# Antibody recognition of a bacterial CPCC domain

An antibody binding this site on a bacterial cysteine-rich CPCC domain-containing protein must accommodate exposed hydrophobic side chains, acidic groups and a glycine-rich loop, all close together. Covering nonpolar surface is generally rewarding, but covering a charge or a backbone amide costs hydration that a new partner has to repay.

The target sequence is: MLVSSILNSEVMMVRYTCPCCGYQTLEEEPPGTYDICRICFWENDGVQFDDPDYEGGANTVSLRQAQQNYIQFGASERLFCDDVRKPNKHDRKDPDWRPFSSKLT

The starting antibody Fv is: VH: QVQLRESGPGLVKPSQTLSLTCTVSGDSITRSSYYWNWIRQRPGRGLEWIGYIHYIGRTRYNPSLRSRIAISLETAKNQLSLRLSSVSAADTAIYYCARDELLKYGSYRTKNIAFWGQGTLVTVSS VL: DIQMTQSPSSLSASVGDRVTITCRASHNGRFEVNWYQQKPGKAPKLLIYAASNLQSGVPSRFSGSGSRTDFTLTISSLQPEDFAAYYCQQEFGGNLTFGQGTRLEIK

Folding the sequences together gives this model.
């Protein structure tokens, strides 16, 4: 009764790590959920999650590139810079999340 | 029960900005599964996607029109809008708003547009 | 450039005929193709979603098949009310694209 109600509420509040920015903003666990991260505007495309260098999914840039974009200018794609939300003190960054290494030419 | 209704001027002069509003009734525009689209159909032509906005403000625009498009939401009014700048006769068309919805079937995902407005004709003429 | 090519672009057929419309995409889309019917003066109506699923309220003579880049809409026994334009649609790279349309006329 009360325990069941509390558990359902906790499940609905669980946030999953955005693979682009590392903040726990997603309502469903990747991959392939199509959740959109409010902080970086990455859309969780399962093909781009499984292949971090694939371009042409829900995002016009690859996941590896989107991670570098976020580091550089705070959004997954440049066109989103004025529309994304900066993280604040209530946002949790996953301590186990790490960006992919940049590809060396 | 969900209804979409386009409104705006039916006649726009060349070089001006075309502005349209879509009023949504019977549902909220702020659900995470909804992608709010503008689609047009020029005389004698097929359907042409203009762009969409997700309720958090994430947009995608048709690359051929991107420099001239602005799509926005007015959440307090349950409305979305289209602005198309620097119009010419080539922009004469019926303009539709439409709700694309992400559907979930277990781990399977798909999207489709089941709800369309009635369309509004915009003529660009001197 | 994302392209969806429908064949044929126009078609005449008799009541009772089996009609097939094909759609070829230049890229494998995020989702399987949707099909829409548009009658003169009306907004498009969803017929088939995710390549093969019949939308609620659509007659069972309509069916869809295909995957990846090649899709087919079939009308198993053409009725007079099926005079319309038909469009396939996909999403690739976040962009939606419609086929150029197929105009179906009843003989």
């Amino acid at each position: 009764m009360l325990v069941s109600s509390i558990l359902n509420s906790e499940v609905m509040m669980v946030r999953y790590t955005c693979p682009c920015c590392g903040y726990q903003t997603l309502e469903e666990e990747p991959p392939g959920t199509y959740d959109i991260c409010r902080i970086c505007f990455w859309e969780n495309d399962g093909v781009q999650f499984d292949d971090p260098d694939y371009e042409g999914g829900a995002n016009t840039v690859s996941l590896r590139q989107a991670q570098q974009n976020y580091i550089q200018f705070g959004a997954s794609e440049r066109l989103f810079c004025d529309d994304v939300r900066k993280p604040n003190k209530h946002d949790r960054k996953d301590p186990d999340w790490r960006p992919f290494s940049s590809k060396l030419t | 029960q969900v209804q979409l209704r386009e409104s705006g001027p039916g006649l726009v002069k060349p070089s001006q900005t075309l502005s349209l509003t879509c009023t949504v009734s019977g549902d909220s525009i702020t659900r995470s599964s909804y992608y709010w689209n503008w689609i047009r159909q020029r005389p004698g032509r097929g359907l042409e996607w203009i762009g969409y906005i997700h309720y958090i403000g994430r947009t995608r625009y048709n690359p051929s029109l991107r420099s001239r498009i602005a799509i926005s939401l007015e959440t307090a009014k349950n409305q979305l809008s289209l602005r198309l700048s620097s119009v010419s006769a080539a922009d004469t068309a019926i303009y539709y708003c439409a709700r694309d919805e992400l559907l979930k079937y277990g781990s399977y995902r798909t999207k489709n547009i089941a709800f369309w407005g009635q369309g509004t004709l915009v003529t660009v003429s001197s | 450039d994302i392209q969806m090519t429908q064949s044929p672009s126009s078609l005449s057929a008799s009541v009772g005929d089996r009609v097939t419309i094909t759609c070829r995409a230049s890229h494998n889309g995020r989702f399987e193709v949707n099909w829409y019917q548009q009658k003169p003066g009306k907004a498009p109506k969803l017929l088939i979603y995710a390549a093969s699923n019949l939308q609620s309220g659509v007659p069972s003579r309509f069916s869809g098949s295909g995957s990846r880049t090649d899709f087919t809409l079939t009308i198993s026994s053409l009725q007079p009310e099926d005079f319309a334009a038909y469009y396939c649609q996909q999403e690739f790279g976040g962009n939606l694209t419609f086929g150029q349309g197929t105009r179906l006329e009843i003989k």

Antibody residues are labelled heavy or light and numbered sequentially along each chain; all other residues belong to the target. Each candidate is compared with the parent sequence, the best design up to that point. All structures and outcomes here are computed, and none has been tested experimentally.

Candidate 1. Heavy R58P replaces a CDR-H2 arginine that lies against I36, F41 and F80, forms a salt bridge with E43, and hydrogen-bonds to N59 and the backbone of F41 and A58. The modelled interface is about as good as before, and the parent sequence stays. Proline keeps the hydrophobic contacts without the polar ones, while heavy I56 gains contact with R38. Arginine's polar network may barely repay the cost of confining and dehydrating it.

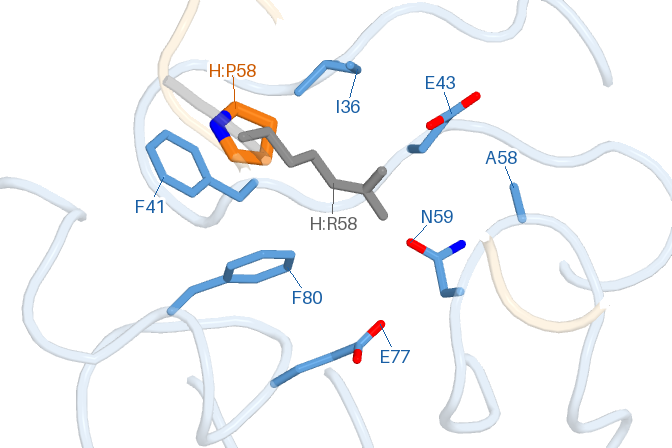
Heavy R58P near I36, F41, E43 and F80, with the old side chain gray, the new one orange and target residues blue. In every panel, a dashed line is a polar contact in that particular model; the description keeps to bonds found in a majority of the models.

Candidate 2. Heavy R109W alters a CDR-H3 residue that pairs with E28 and rests on Y34. The substitution is computed to be neutral and is not kept. Tryptophan contacts T33 and Y34 and hydrogen-bonds to the G32 backbone, but E28 loses its salt bridges to both this position and heavy K104. The gains and losses plausibly cancel.

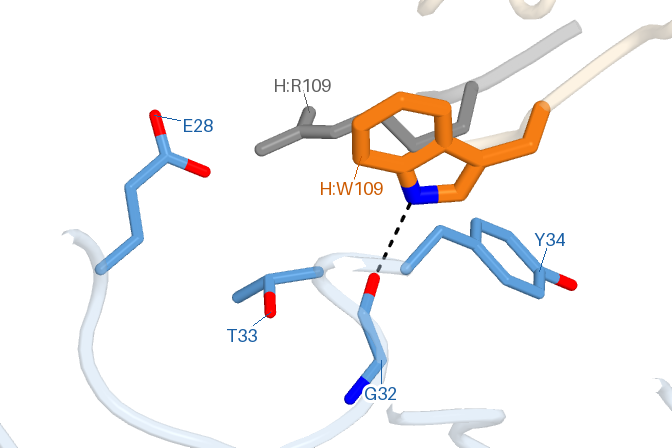
Heavy R109W with target E28, G32, T33 and Y34.

Candidate 3. Light R30S shortens a CDR-L1 side chain that touches Y34, G57 and A58 and forms salt bridges with E43 and D45. The modelled interface improves, and this becomes the parent sequence. Serine only grazes Y34, so its own contacts do not explain the gain. Arginine may crowd the target loop, or pay more in dehydration than its salt bridges return.

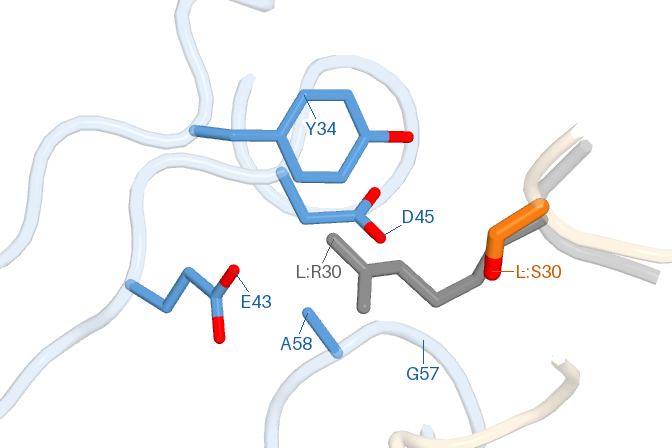
Light R30S with target Y34, E43, D45, G57 and A58.

Candidate 4. Heavy R58K exchanges one cation for another, where arginine contacts I36, F41 and F80, pairs with E43, and hydrogen-bonds to N59 and the F41 and A58 backbone. The substitution is predicted to boost binding and joins light R30S in the parent sequence. Lysine retains the hydrophobic contacts, the salt bridge and the bond to F41. Elsewhere, heavy R60 gains a hydrogen bond to target T60, heavy R66 meets L79, and light S30 bonds to the G57 backbone. The smaller charged group probably lets its surroundings settle more closely.

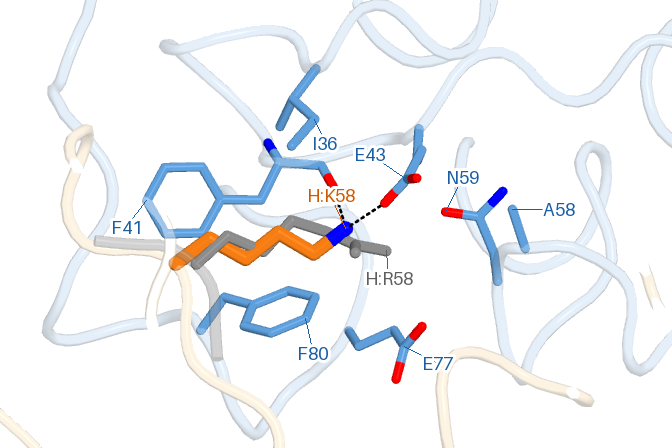
Heavy R58K with target I36, F41, E43, A58, N59 and F80.

Candidate 5. Heavy R60M removes the charge from a CDR-H2 residue that forms a salt bridge with E77 and a hydrogen bond with target T60. The modelled interface deteriorates, so the arginine stays. Methionine lies against F80 instead, a nonpolar contact that apparently cannot replace the polar ones.

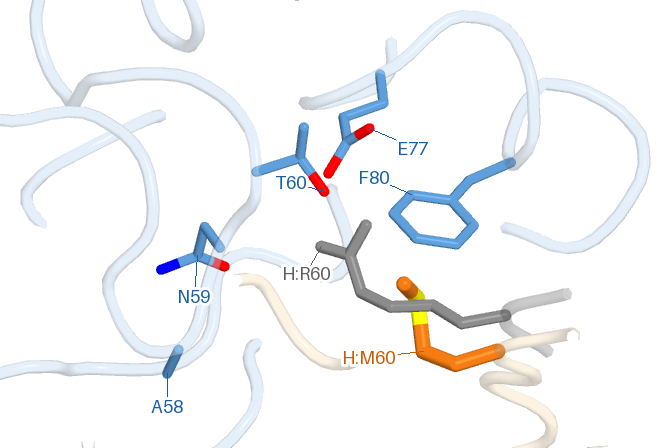
Heavy R60M with target T60, E77 and F80.

Candidate 6. Heavy Y35W enlarges a CDR-H1 ring that sits against I36 and E43 and hydrogen-bonds to the latter. Predicted binding hardly changes, and the tyrosine is retained. Tryptophan keeps the packing without the hydrogen bond, and heavy K111 now pairs with E43. The heavy R66 contact with L79 and the light G94 backbone bond to A58 disappear. The hydroxyl seems dispensable, perhaps because E43 finds another partner.

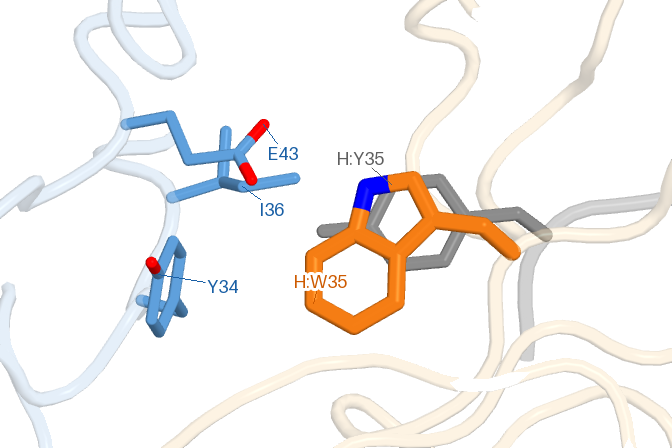
Heavy Y35W with target Y34, I36 and E43.

Candidate 7. Heavy R60Q puts a neutral amide in place of the arginine that engages E77 and target T60. This is computed to be strongly unfavorable and is set aside. Glutamine merely brushes F80. Polarity alone appears insufficient, since the shorter, uncharged side chain preserves neither interaction.

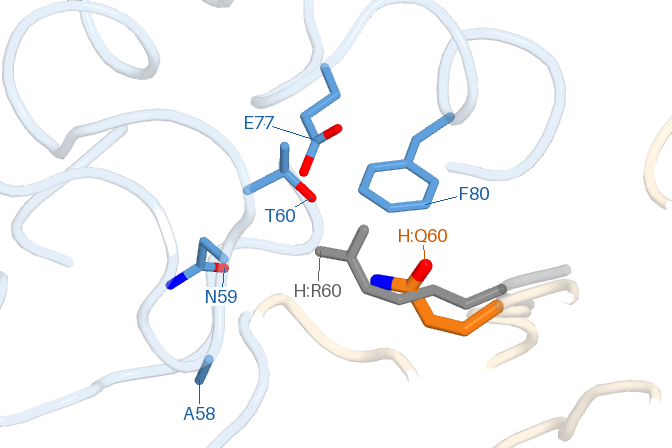
Heavy R60Q with target T60, E77 and F80.

Candidate 8. Heavy G57A adds a methyl group to a CDR-H2 position in only faint contact with F41 and D83. The modelled interface neither improves nor deteriorates appreciably, leaving the parent sequence unchanged. Alanine makes the same marginal contacts, which suggests room for a methyl group but little for it to gain.

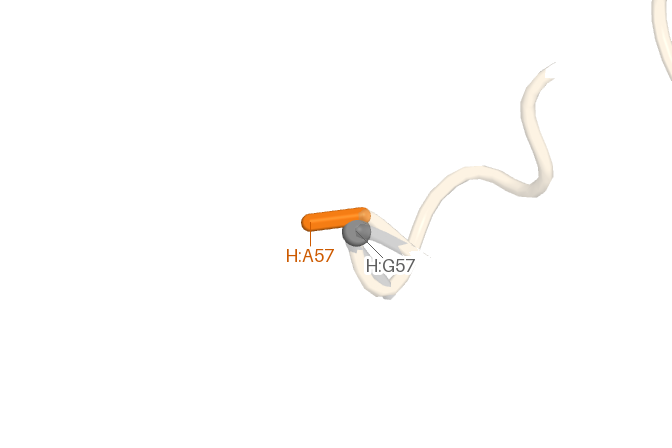
Heavy G57A, with no target residue near enough to be drawn.

Candidate 9. Heavy G57Y installs an aromatic ring at the same glycine, on the fringe of F41 and D83. It is predicted to diminish binding and is dropped. Tyrosine scarcely reaches F41, while heavy R66 leaves L79, heavy R109 loses its salt bridge to E28, and light S30 loses a hydrogen bond to the A58 backbone. Such scattered losses suggest that the bulk shifts the antibody's seating.

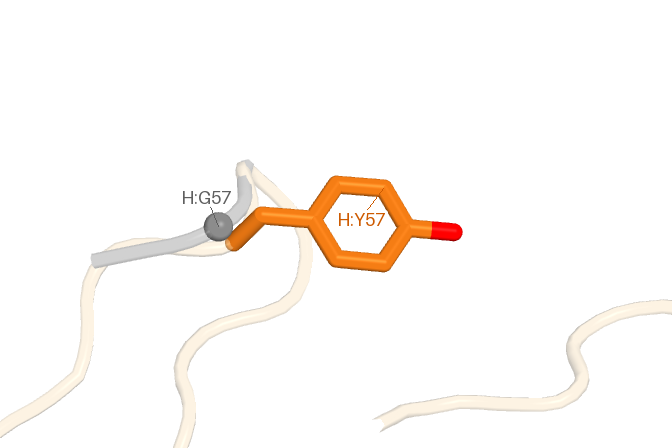
Heavy G57Y, shown without target residues because none lies close enough.

Candidate 10. Light G93A modifies a CDR-L3 glycine whose backbone hydrogen-bonds to T60 and to the backbone of G56 and G57. The computed effect is negligible, and glycine remains. Alanine keeps the bond to G57 and rests against G56, although the other bonds lapse, as does that between light G94 and A58. The added packing may offset these losses.

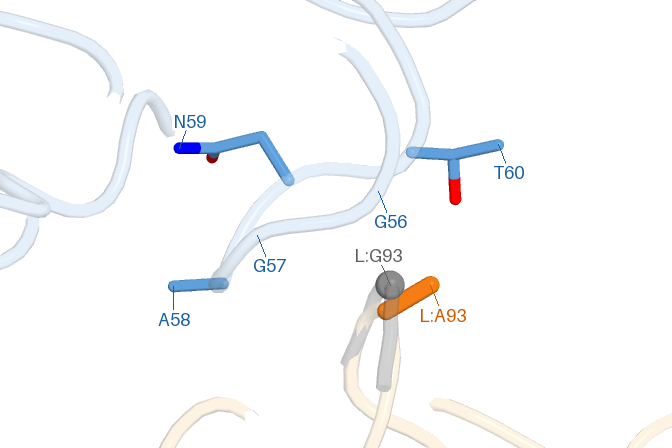
Light G93A beside the target loop from G56 to T60.

Candidate 11. Heavy R60G deletes the side chain that reaches E77 and target T60. The modelled interface deteriorates sharply, and the parent sequence stands. Glycine makes no persistent contact. Heavy R109 trades E28 for the G32 backbone, light G93 loses its bond to G56, and light E91 moves away from the like charge of E43. With methionine and glutamine also unfavorable, the arginine looks like an anchor for the interface.

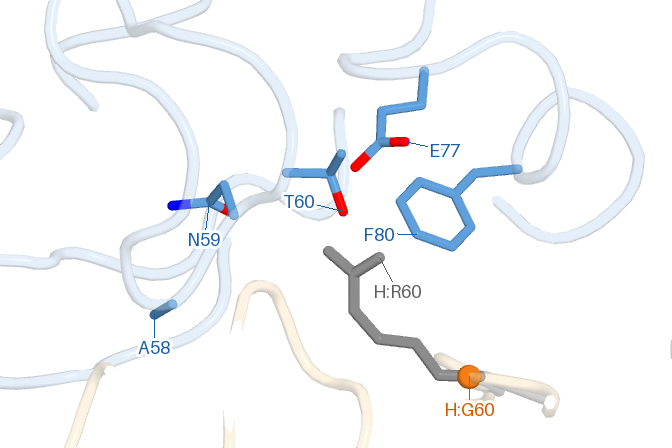
Heavy R60G with target T60, E77 and F80.

Candidate 12. Light S30F places a large hydrophobic group where the parent's serine hydrogen-bonds to the backbone of G57 and A58. The substitution is computed to be unfavorable, so serine is kept. Phenylalanine gives up those bonds and contacts V47 instead. Together with the arginine result, this implies that a small polar residue suits the loop better than a bulky one.

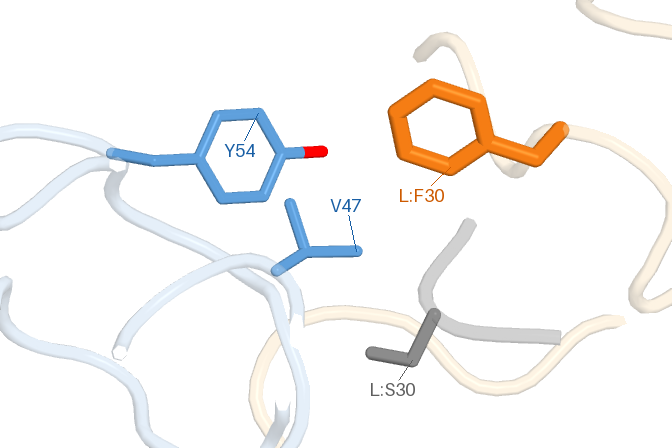
Light S30F with target V47 and Y54, the old binder superimposed on the new pose.

Candidate 13. Heavy K58M substitutes an uncharged chain of similar length for the lysine that touches I36, F41 and F80, pairs with E43 and bonds to the F41 backbone. Predicted binding diminishes, and lysine stays. Methionine preserves only the hydrophobic contacts. Although proline matched arginine in the starting design, the polar interactions do seem to pay when the more compact lysine supplies them.

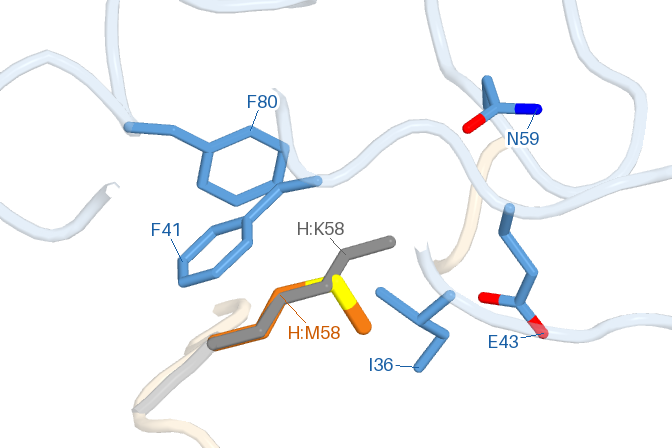
Heavy K58M with target I36, F41, E43 and F80.

Candidate 14. Light G94M gives a side chain to a CDR-L3 glycine that pairs backbone to backbone with G57 and A58. The modelled interface deteriorates, and the substitution is discarded. Methionine contacts Y34 and A58, heavy K58 gains a hydrogen bond to N59, and light E91 no longer sits near E43. However, both this position and light S30 lose their bonds to G57 and A58, probably because the side chain obstructs the close approach of the loops.

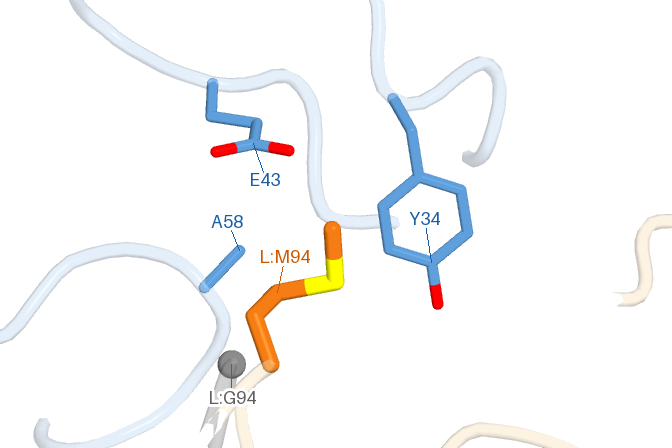
Light G94M with target Y34, E43 and A58, the old binder overlaid on the new pose.

Candidate 15. Light G93N introduces an amide at the glycine whose backbone binds G56, G57 and T60. The result is computed to be unfavorable and is not adopted. Asparagine keeps the backbone pairing with G57, adds a side-chain bond there and touches T60, but the bonds to G56 and T60 are lost. So are the links of heavy R60 to target T60, heavy R109 to E28 and light S30 to A58. A position that tolerates alanine seems unable to take more bulk without disturbing other contacts.

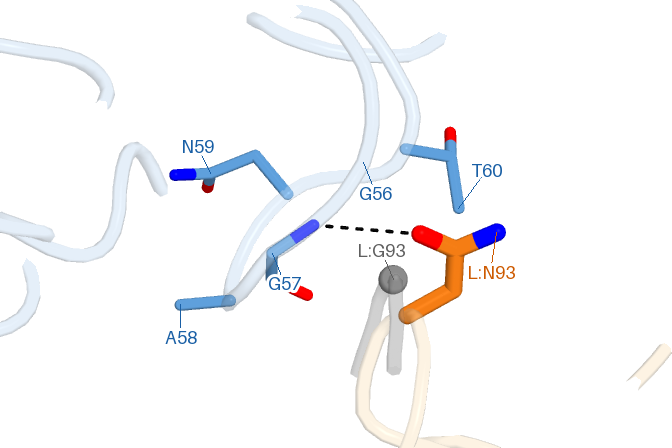
Light G93N alongside target G56, G57, A58, N59 and T60.

The best design is candidate 4, which carries light R30S and heavy R58K. Its interface is modelled with confidence and is predicted to be far better than the starting one.

Its sequence is: VH: QVQLRESGPGLVKPSQTLSLTCTVSGDSITRSSYYWNWIRQRPGRGLEWIGYIHYIGKTRYNPSLRSRIAISLETAKNQLSLRLSSVSAADTAIYYCARDELLKYGSYRTKNIAFWGQGTLVTVSS VL: DIQMTQSPSSLSASVGDRVTITCRASHNGSFEVNWYQQKPGKAPKLLIYAASNLQSGVPSRFSGSGSRTDFTLTISSLQPEDFAAYYCQQEFGGNLTFGQGTRLEIK

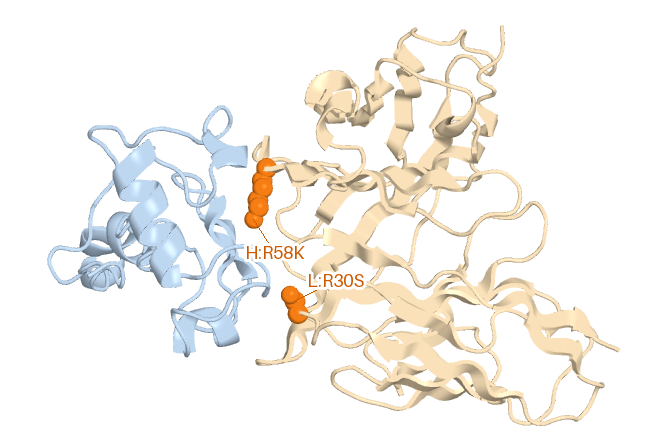
The final complex, with the target pale blue, the antibody pale orange and the side chains that differ from the start as orange spheres.

For this target, the predictions favor well-placed cations on CDR-H2: arginine at heavy 60 to reach E77 and T60, and lysine at heavy 58 to cross I36, F41 and F80 and meet E43. Heavy H54 and I56 add cover over I36, and either tyrosine or tryptophan serves at heavy 35. Heavy L102, heavy R109 and light F31 surround Y34, with tryptophan tolerated at heavy 109.

Against the G56 to A58 loop, the models prefer small residues that permit backbone hydrogen bonding: serine at light 30, glycine or alanine at light 93, and glycine at light 94. They argue against bulk at those positions or at heavy 57, and against neutral replacements for heavy R60 or K58. A salt bridge is not in itself a reason to keep a residue, since giving up those of light R30 improves the modelled interface.